Designing a minibinder for chloramphenicol acetyltransferase

The site on this chloramphenicol acetyltransferase from Rhodobacterales posed a problem of mixed chemistry. Its loops set aromatic rings beside charged groups, so a binder had to cover greasy surface without stranding charges away from water. All structures and outcomes here were computed by a structure prediction model, and none was tested experimentally.

Target sequence: MERSSVAVGRFTYGHDRMTVRQWKESANLRIGDFCSVAKGLTVFLGGGHRTDWITTFPFGHIFAEELGGTGIVGHPTTRGGVTIGSDVWIASNVTIFSGVATGDGAVIGGNATVTRDVGPFEGWAGNPARKIRDRF

Starting binder, 65 residues in three helices: SHFLDRILPEDMRELQREKAALREEMLAEVAENAGDPEAIRRIWRRYRRQLTALYERYAAKAARQ

Co-folded model of the target and the binder:
Amino acid sequence: MERSSVAVGRFTYGHDRMTVRQWKESANLRIGDFCSVAKGLTVFLGGGHRTDWITTFPFGHIFAEELGGTGIVGHPTTRGGVTIGSDVWIASNVTIFSGVATGDGAVIGGNATVTRDVGPFEGWAGNPARKIRDRF
Amino acid sequence: SHFLDRILPEDMRELQREKAALREEMLAEVAENAGDPEAIRRIWRRYRRQLTALYERYAAKAARQ
Repeated sequence: MERSSVAVGRFTYGHDRMTVRQWKESANLRIGDFCSVAKGLTVFLGGGHRTDWITTFPFGHIFAEELGGTGIVGHPTTRGGVTIGSDVWIASNVTIFSGVATGDGAVIGGNATVTRDVGPFEGWAGNPARKIRDRF
Repeated sequence: SHFLDRILPEDMRELQREKAALREEMLAEVAENAGDPEAIRRIWRRYRRQLTALYERYAAKAARQ
């Protein structure tokens, strides 16, 4: 019996090869539409929340919720869940930690370890990942 | 089976190239309308329609193979 839920949008591909690791308690993973997910993605769910992340990520301010932000993008994750928006490109061997929200149109570089929220259309890379571009 | 399991590698590369072009055009238009949320909402909605049409075209192509 699974304790975590995974929801994936239309025309997103590559996610069927991802590894989802439940960290203590179950939580939700949501991925929007049109995402490109390379091999080796690992997503951690559960394990508490990082409240300092929920107050600093303005996901809904740039795009209308009906266009890709409805419950998937623009909502900080407070219970160890993970949200990934629409039109996100995740390169090979990325790790995303519990509680992280990734905004619409973001790009995550290969081998990145994502421990902080990623804003819309931002490019992030490295271990730990940091923003390397404000817009693509 | 998912259509992306059947798409040829060269068609996937072309899809990605076409998507990149649409995205660049969308971002340029968004920049021209900075500060106008209604315009940005319209631009984003049109971009998603363009992506839907693009992906459906390649899905149809993959289904014929």

Initially, the binder's first helix lay against the target's Phe11 and Tyr13. The second reached the target's Asp87, Phe121 and Phe136, and the third ran past its Arg10, Asp33, Phe34 and Asp104. Each candidate carried swaps in the binder and was compared with the incumbent, the best design so far.

1. Thr52→Val left the ranking essentially unchanged. Threonine had grazed the target's Arg10 and Phe34, and the similarly sized valine settled against Phe34. Binder Phe3 and Trp44 lost contacts, perhaps offsetting that gain, and the starting design stayed.

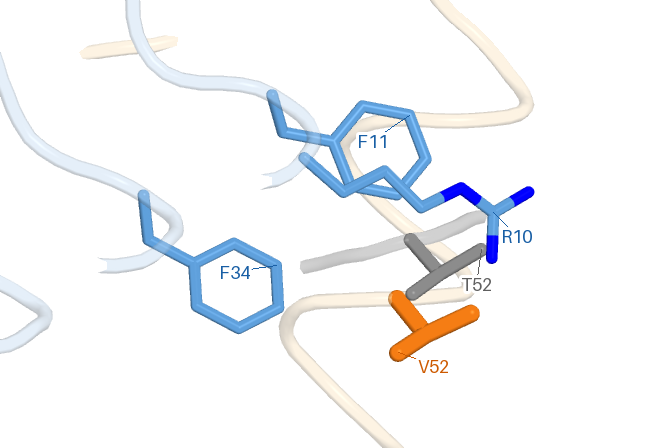
Thr52→Val near the target's Arg10, Phe11 and Phe34, with the old side chain gray, the new one orange and target residues blue. Each close-up shows one of several predicted models, with close polar atoms joined by dashes; the description keeps to bonds found in a majority of the models.

2. Phe3→Trp, Met26→Ser and Tyr47→Gln together ranked worse. The old side chains had met the target's Phe11, Phe121 and Asp87, respectively, the tyrosine through a hydrogen bond. The candidate could not be placed reliably, so the cause remained unclear.

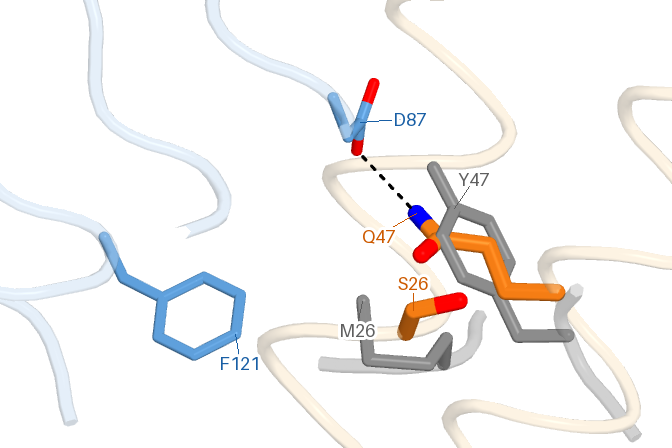
Tyr47→Gln and Met26→Ser with the target's Asp87 and Phe121.

3. With Trp44→Leu, the candidate ranked about level and was not kept. The indole had covered the target's Asp104 and Phe121, whereas leucine touched its Ile62. New contacts, including binder Val30 against target Phe136, may have compensated.

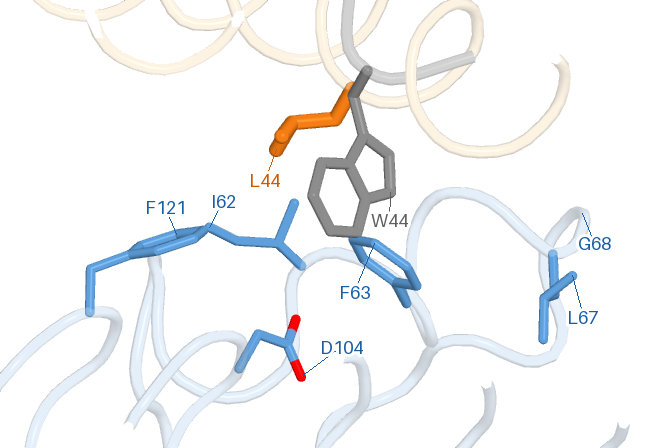
Trp44→Leu among target residues including Ile62, Asp104 and Phe121.

4. Leu4→Trp, Glu38→Ala and Arg48→Met ranked far higher and gave a new incumbent. Leucine had touched only the target's Tyr13, but tryptophan spanned Phe11 through Tyr13 and hydrogen-bonded to the Thr12 backbone. Met48 traded arginine's salt bridge to target Asp33 and hydrogen bond to Ser86 for nonpolar contact with Phe34. Position 38 made no lasting contact either way. Better coverage of the aromatic rings plausibly helped, though no swap was isolated.

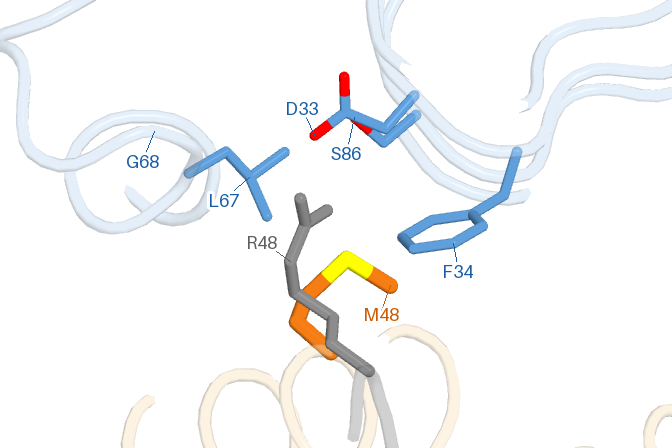
Arg48→Met near the target's Asp33, Phe34 and Ser86.

5. Predicted binding was much weaker after Met12→Tyr, Trp44→Gly and Tyr55→Ile. Met12 had been outside the interface, but Trp44 had covered the target's Ser86, Asp104 and Phe121, and Tyr55 its Phe11 and Phe34. No dependable pose emerged, perhaps because both rings were gone and glycine favors helices poorly.

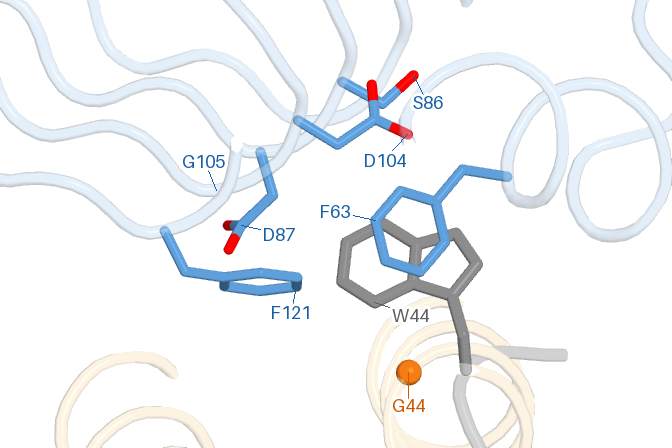
Trp44→Gly near the target's Ser86, Asp104 and Phe121.

6. Phe3→Val, Arg23→Gln and Glu56→Trp ranked far lower. They removed a ring from beside the target's Phe11 and the charges that had paired with its Asp87 and Arg10. Any of these losses might explain why the binder's position became uncertain.

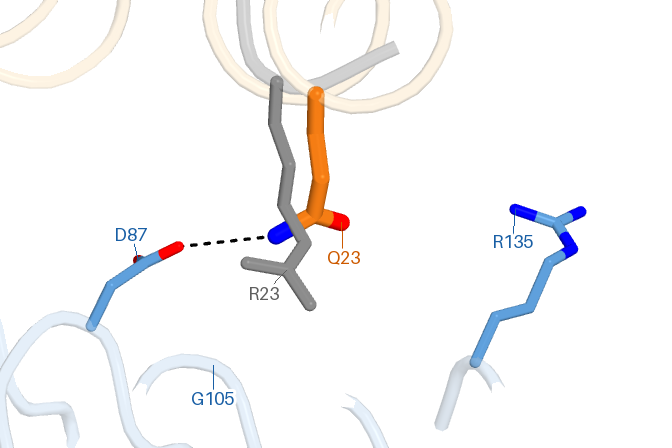
Arg23→Gln with the target's Asp87, Gly105 and Arg135.

7. Predicted affinity fell sharply with Arg23→Tyr, Tyr47→Ile and Glu56→Met. The new side chains could not recreate the salt bridges to the target's Asp87 and Arg10, and isoleucine had no hydroxyl to offer Asp87. The docking was too doubtful to separate these effects.

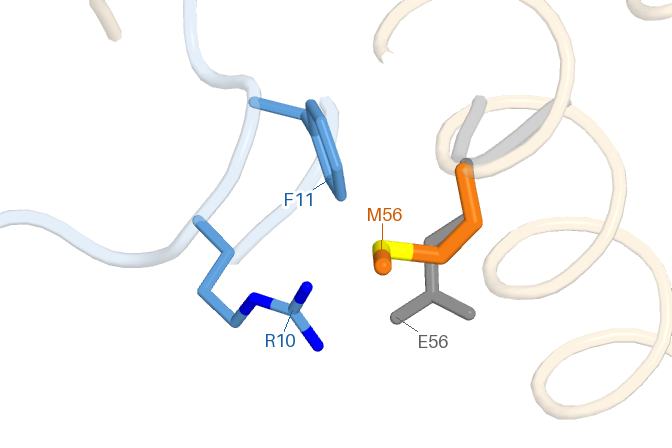
Glu56→Met by the target's Arg10 and Phe11, with the variant laid onto the earlier pose.

8. Phe3→Asp alone ranked lower. Phenylalanine had rested against the target's Phe11, while aspartate found no steady partner. A short carboxylate that prefers water was presumably a poor substitute for ring-to-ring contact.

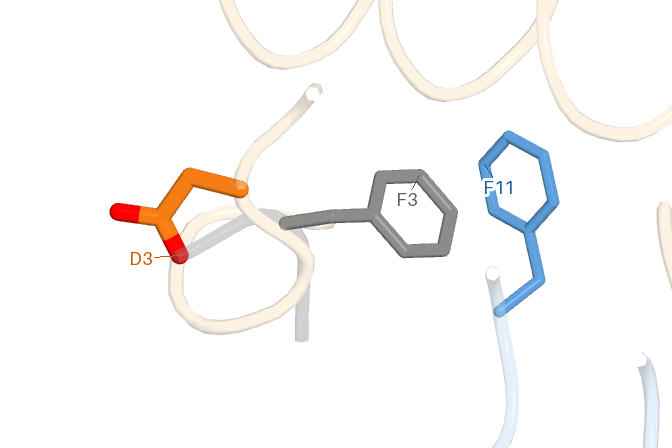
Phe3→Asp beside the target's Phe11.

9. The candidate with Lys19→Trp, Leu27→Ile and Tyr55→Trp ranked much worse. Trp19 reached the target's Phe34, Ser36 and Trp89, but replaced the salt bridge to Asp87 with a hydrogen bond and gave up a backbone bond to Phe34. Ile27 exchanged target Phe121 for Arg135 while keeping Phe136. Trp55 extended to target Tyr13, and binder Trp4 lost Phe11. The bulkier rings may have disturbed a better fit.

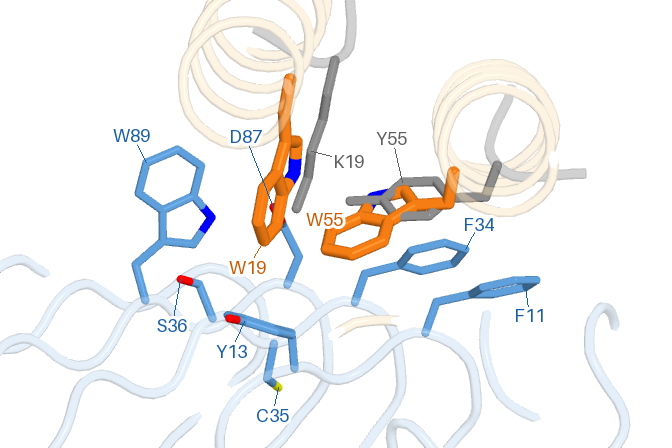
Lys19→Trp and Tyr55→Trp with target residues including Phe11, Tyr13, Phe34, Asp87 and Trp89.

10. Val30→Met strengthened predicted binding and was carried forward. Valine had reached only the target's Phe136. Methionine touched Phe121 too, and binder Ile40 also came against Phe136. A longer, flexible nonpolar chain seemed to suit this pair of rings.

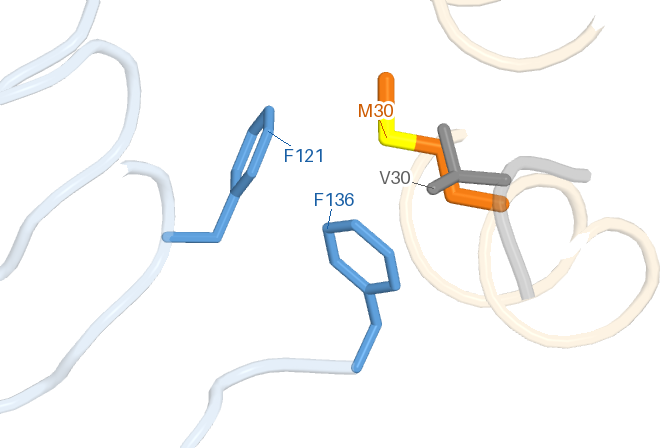
Val30→Met beside the target's Phe121 and Phe136.

11. Met48→Leu, Leu51→Lys and Glu56→Asn sent predicted affinity steeply down. Met48 and Leu51 had both leaned on the target's Phe34, and Glu56 had paired with its Arg10. Putting a charge by the ring while removing the salt bridge could have been costly, but no trustworthy pose was available to show it.

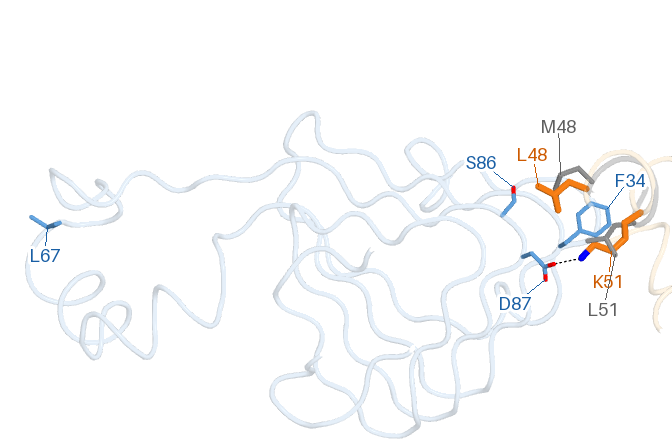
Met48→Leu and Leu51→Lys near the target's Phe34, Ser86 and Asp87.

12. Phe3→Gln, Arg45→Gln and Tyr47→Phe ranked far below the incumbent. Gln3 still touched the target's Phe11, though without a ring, and position 45 stayed clear of the interface. Phe47 remained against target Asp87 but lacked the hydroxyl that had bonded to it. Both changes may have mattered, as may binder Met26 leaving target Phe121.

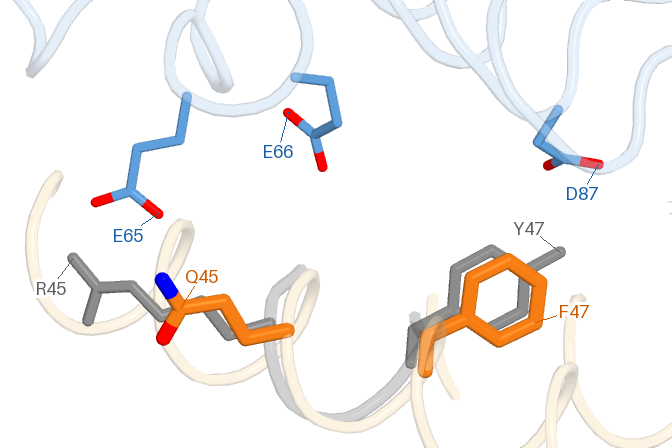
Tyr47→Phe and Arg45→Gln with the target's Glu65, Glu66 and Asp87.

13. For Arg23→Ala, Met30→Pro and Leu51→Tyr, predicted binding was far weaker. Alanine could not replace arginine's bonds to the target's Asp87 and Gly105 backbone. Proline risked kinking the helix beside target Phe121 and Phe136, and tyrosine added bulk by Phe34. With the placement unresolved, these remained only possibilities.

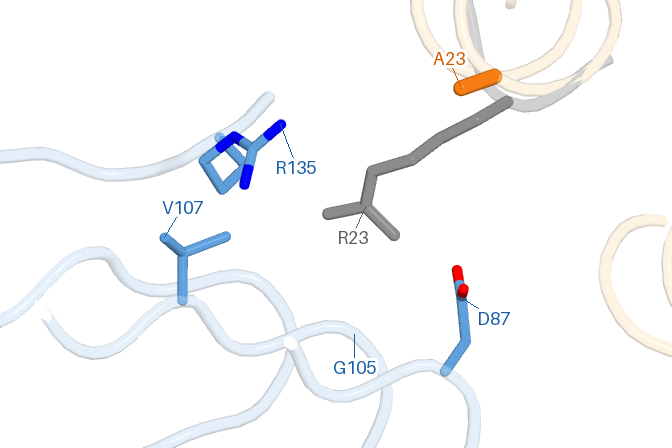
Arg23→Ala near the target's Asp87 and Gly105, with the variant laid onto the earlier pose.

14. Arg23→Ala, Met30→Val and Trp44→Met ranked much lower. Besides removing the salt bridge to target Asp87, they shrank two side chains that had shared the target's Phe121. Thinner coverage there may have contributed, although the model found no convincing arrangement.

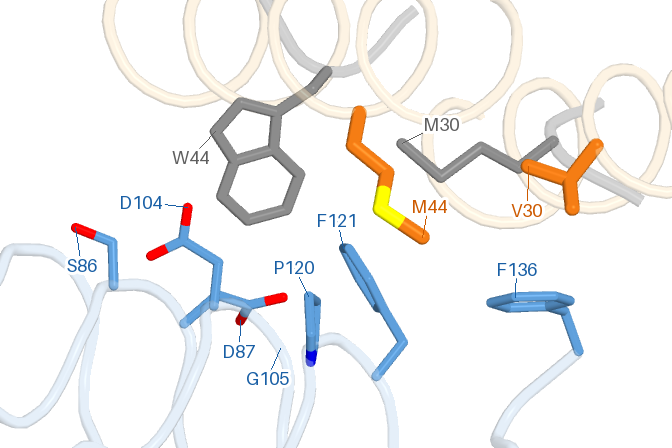
Trp44→Met and Met30→Val near the target's Asp104, Phe121 and Phe136.

15. Ala21→Arg, Arg45→Glu and Tyr55→Phe ranked higher, and all three entered the incumbent. Positions 21 and 45 had no persistent target contact before or after, and Phe55 kept tyrosine's partners, the target's Phe11 and Phe34. The pose shifted, however. Binder Lys19 and Arg23 lost their salt bridges to target Asp87, while Arg41 gained one to Asp104, Met26 met Phe136 and Ile40 met Phe121. The local contacts did not reveal which swap drove this.

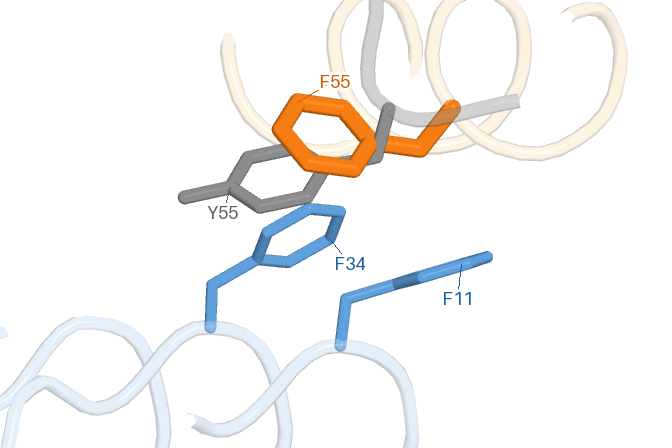
Tyr55→Phe with the target's Phe11 and Phe34.

16. A large drop in predicted affinity followed Phe3→Tyr, Leu27→Lys and Glu56→Pro. Tyr3 only skimmed the target's Phe11, Lys27 lost leucine's hold on Phe136, and Pro56 touched Phe11 in place of pairing with Arg10. Binder Trp4 also lost its backbone hydrogen bond and Arg41 its salt bridge. Lys19 returned to target Asp87, apparently too little to compensate.

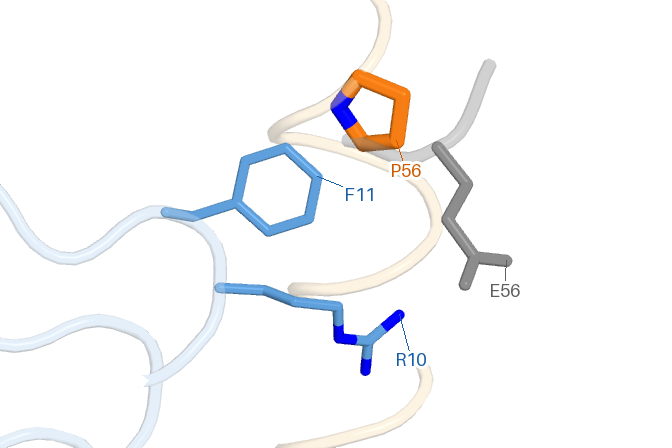
Glu56→Pro beside the target's Arg10 and Phe11.

17. Arg41→Met on its own ranked worse. Arginine had paired with the target's Asp104 and lain against Phe121, whereas methionine met its Phe59 and Phe63 in a shifted pose. Binder Lys19 and Arg23 regained target Asp87, but Met26 left Phe136 and Ile40 left Phe121. This suggested that Arg41 helped hold the preferred pose.

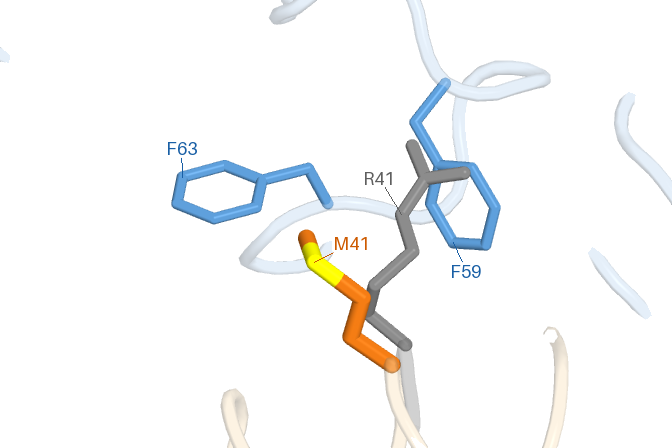
Arg41→Met near the target's Phe59 and Phe63, with the old binder laid onto the new pose.

18. Trp4→Met, Arg41→Leu and Leu51→Arg greatly weakened predicted binding. Met4 kept the target's Tyr13 but lost Phe11 and the Thr12 backbone bond. Leu41 left target Asp104 and Phe121 for Phe63 as the pose moved. Arg51 stayed on target Phe34 and added a salt bridge to Asp87, seemingly outweighed by those losses.

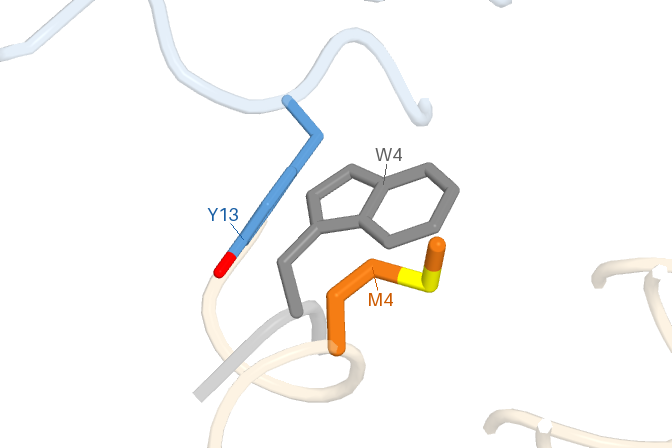
Trp4→Met near the target's Tyr13, with the old binder laid onto the new pose.

The best design was candidate 15, which ranked far above the start and had a confidently predicted interface. It carried Leu4→Trp, Ala21→Arg, Val30→Met, Glu38→Ala, Arg45→Glu, Arg48→Met and Tyr55→Phe.

Final binder: SHFWDRILPEDMRELQREKARLREEMLAEMAENAGDPAAIRRIWERYMRQLTALFERYAAKAARQ

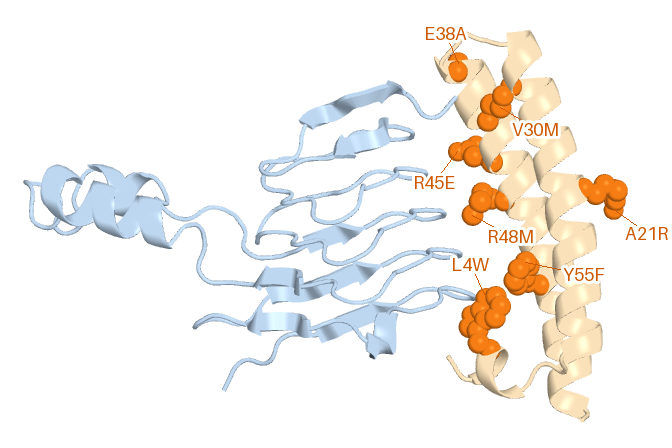
The final complex, with the target pale blue, the binder pale orange and side chains that differ from the start as orange spheres.

The predictions favored nonpolar cover for two aromatic patches on the target. Around its Phe11, Tyr13 and Phe34, that meant rings at binder positions 3, 4 and 55, with Trp4 also bonding to the backbone, and aliphatic chains at 48 and 51. Around its Phe121 and Phe136, it meant binder Met26, Leu27, Met30, Ile40 and Trp44, although leucine had been tolerated at 44 in the starting design. At the edges, binder Arg41 paired with target Asp104 and Glu56 with Arg10, while Trp44 hydrogen-bonded to Asp87.

Single swaps gave the firmest support to Phe3, Met30 and Arg41. Grouped swaps argued more tentatively against charges beside the target's rings, proline or glycine in the contacting helices, and indiscriminate bulk. Salt bridges to Asp87 did not guarantee a better rank: the predictions preferred a pose that covered both patches and paired with Asp104.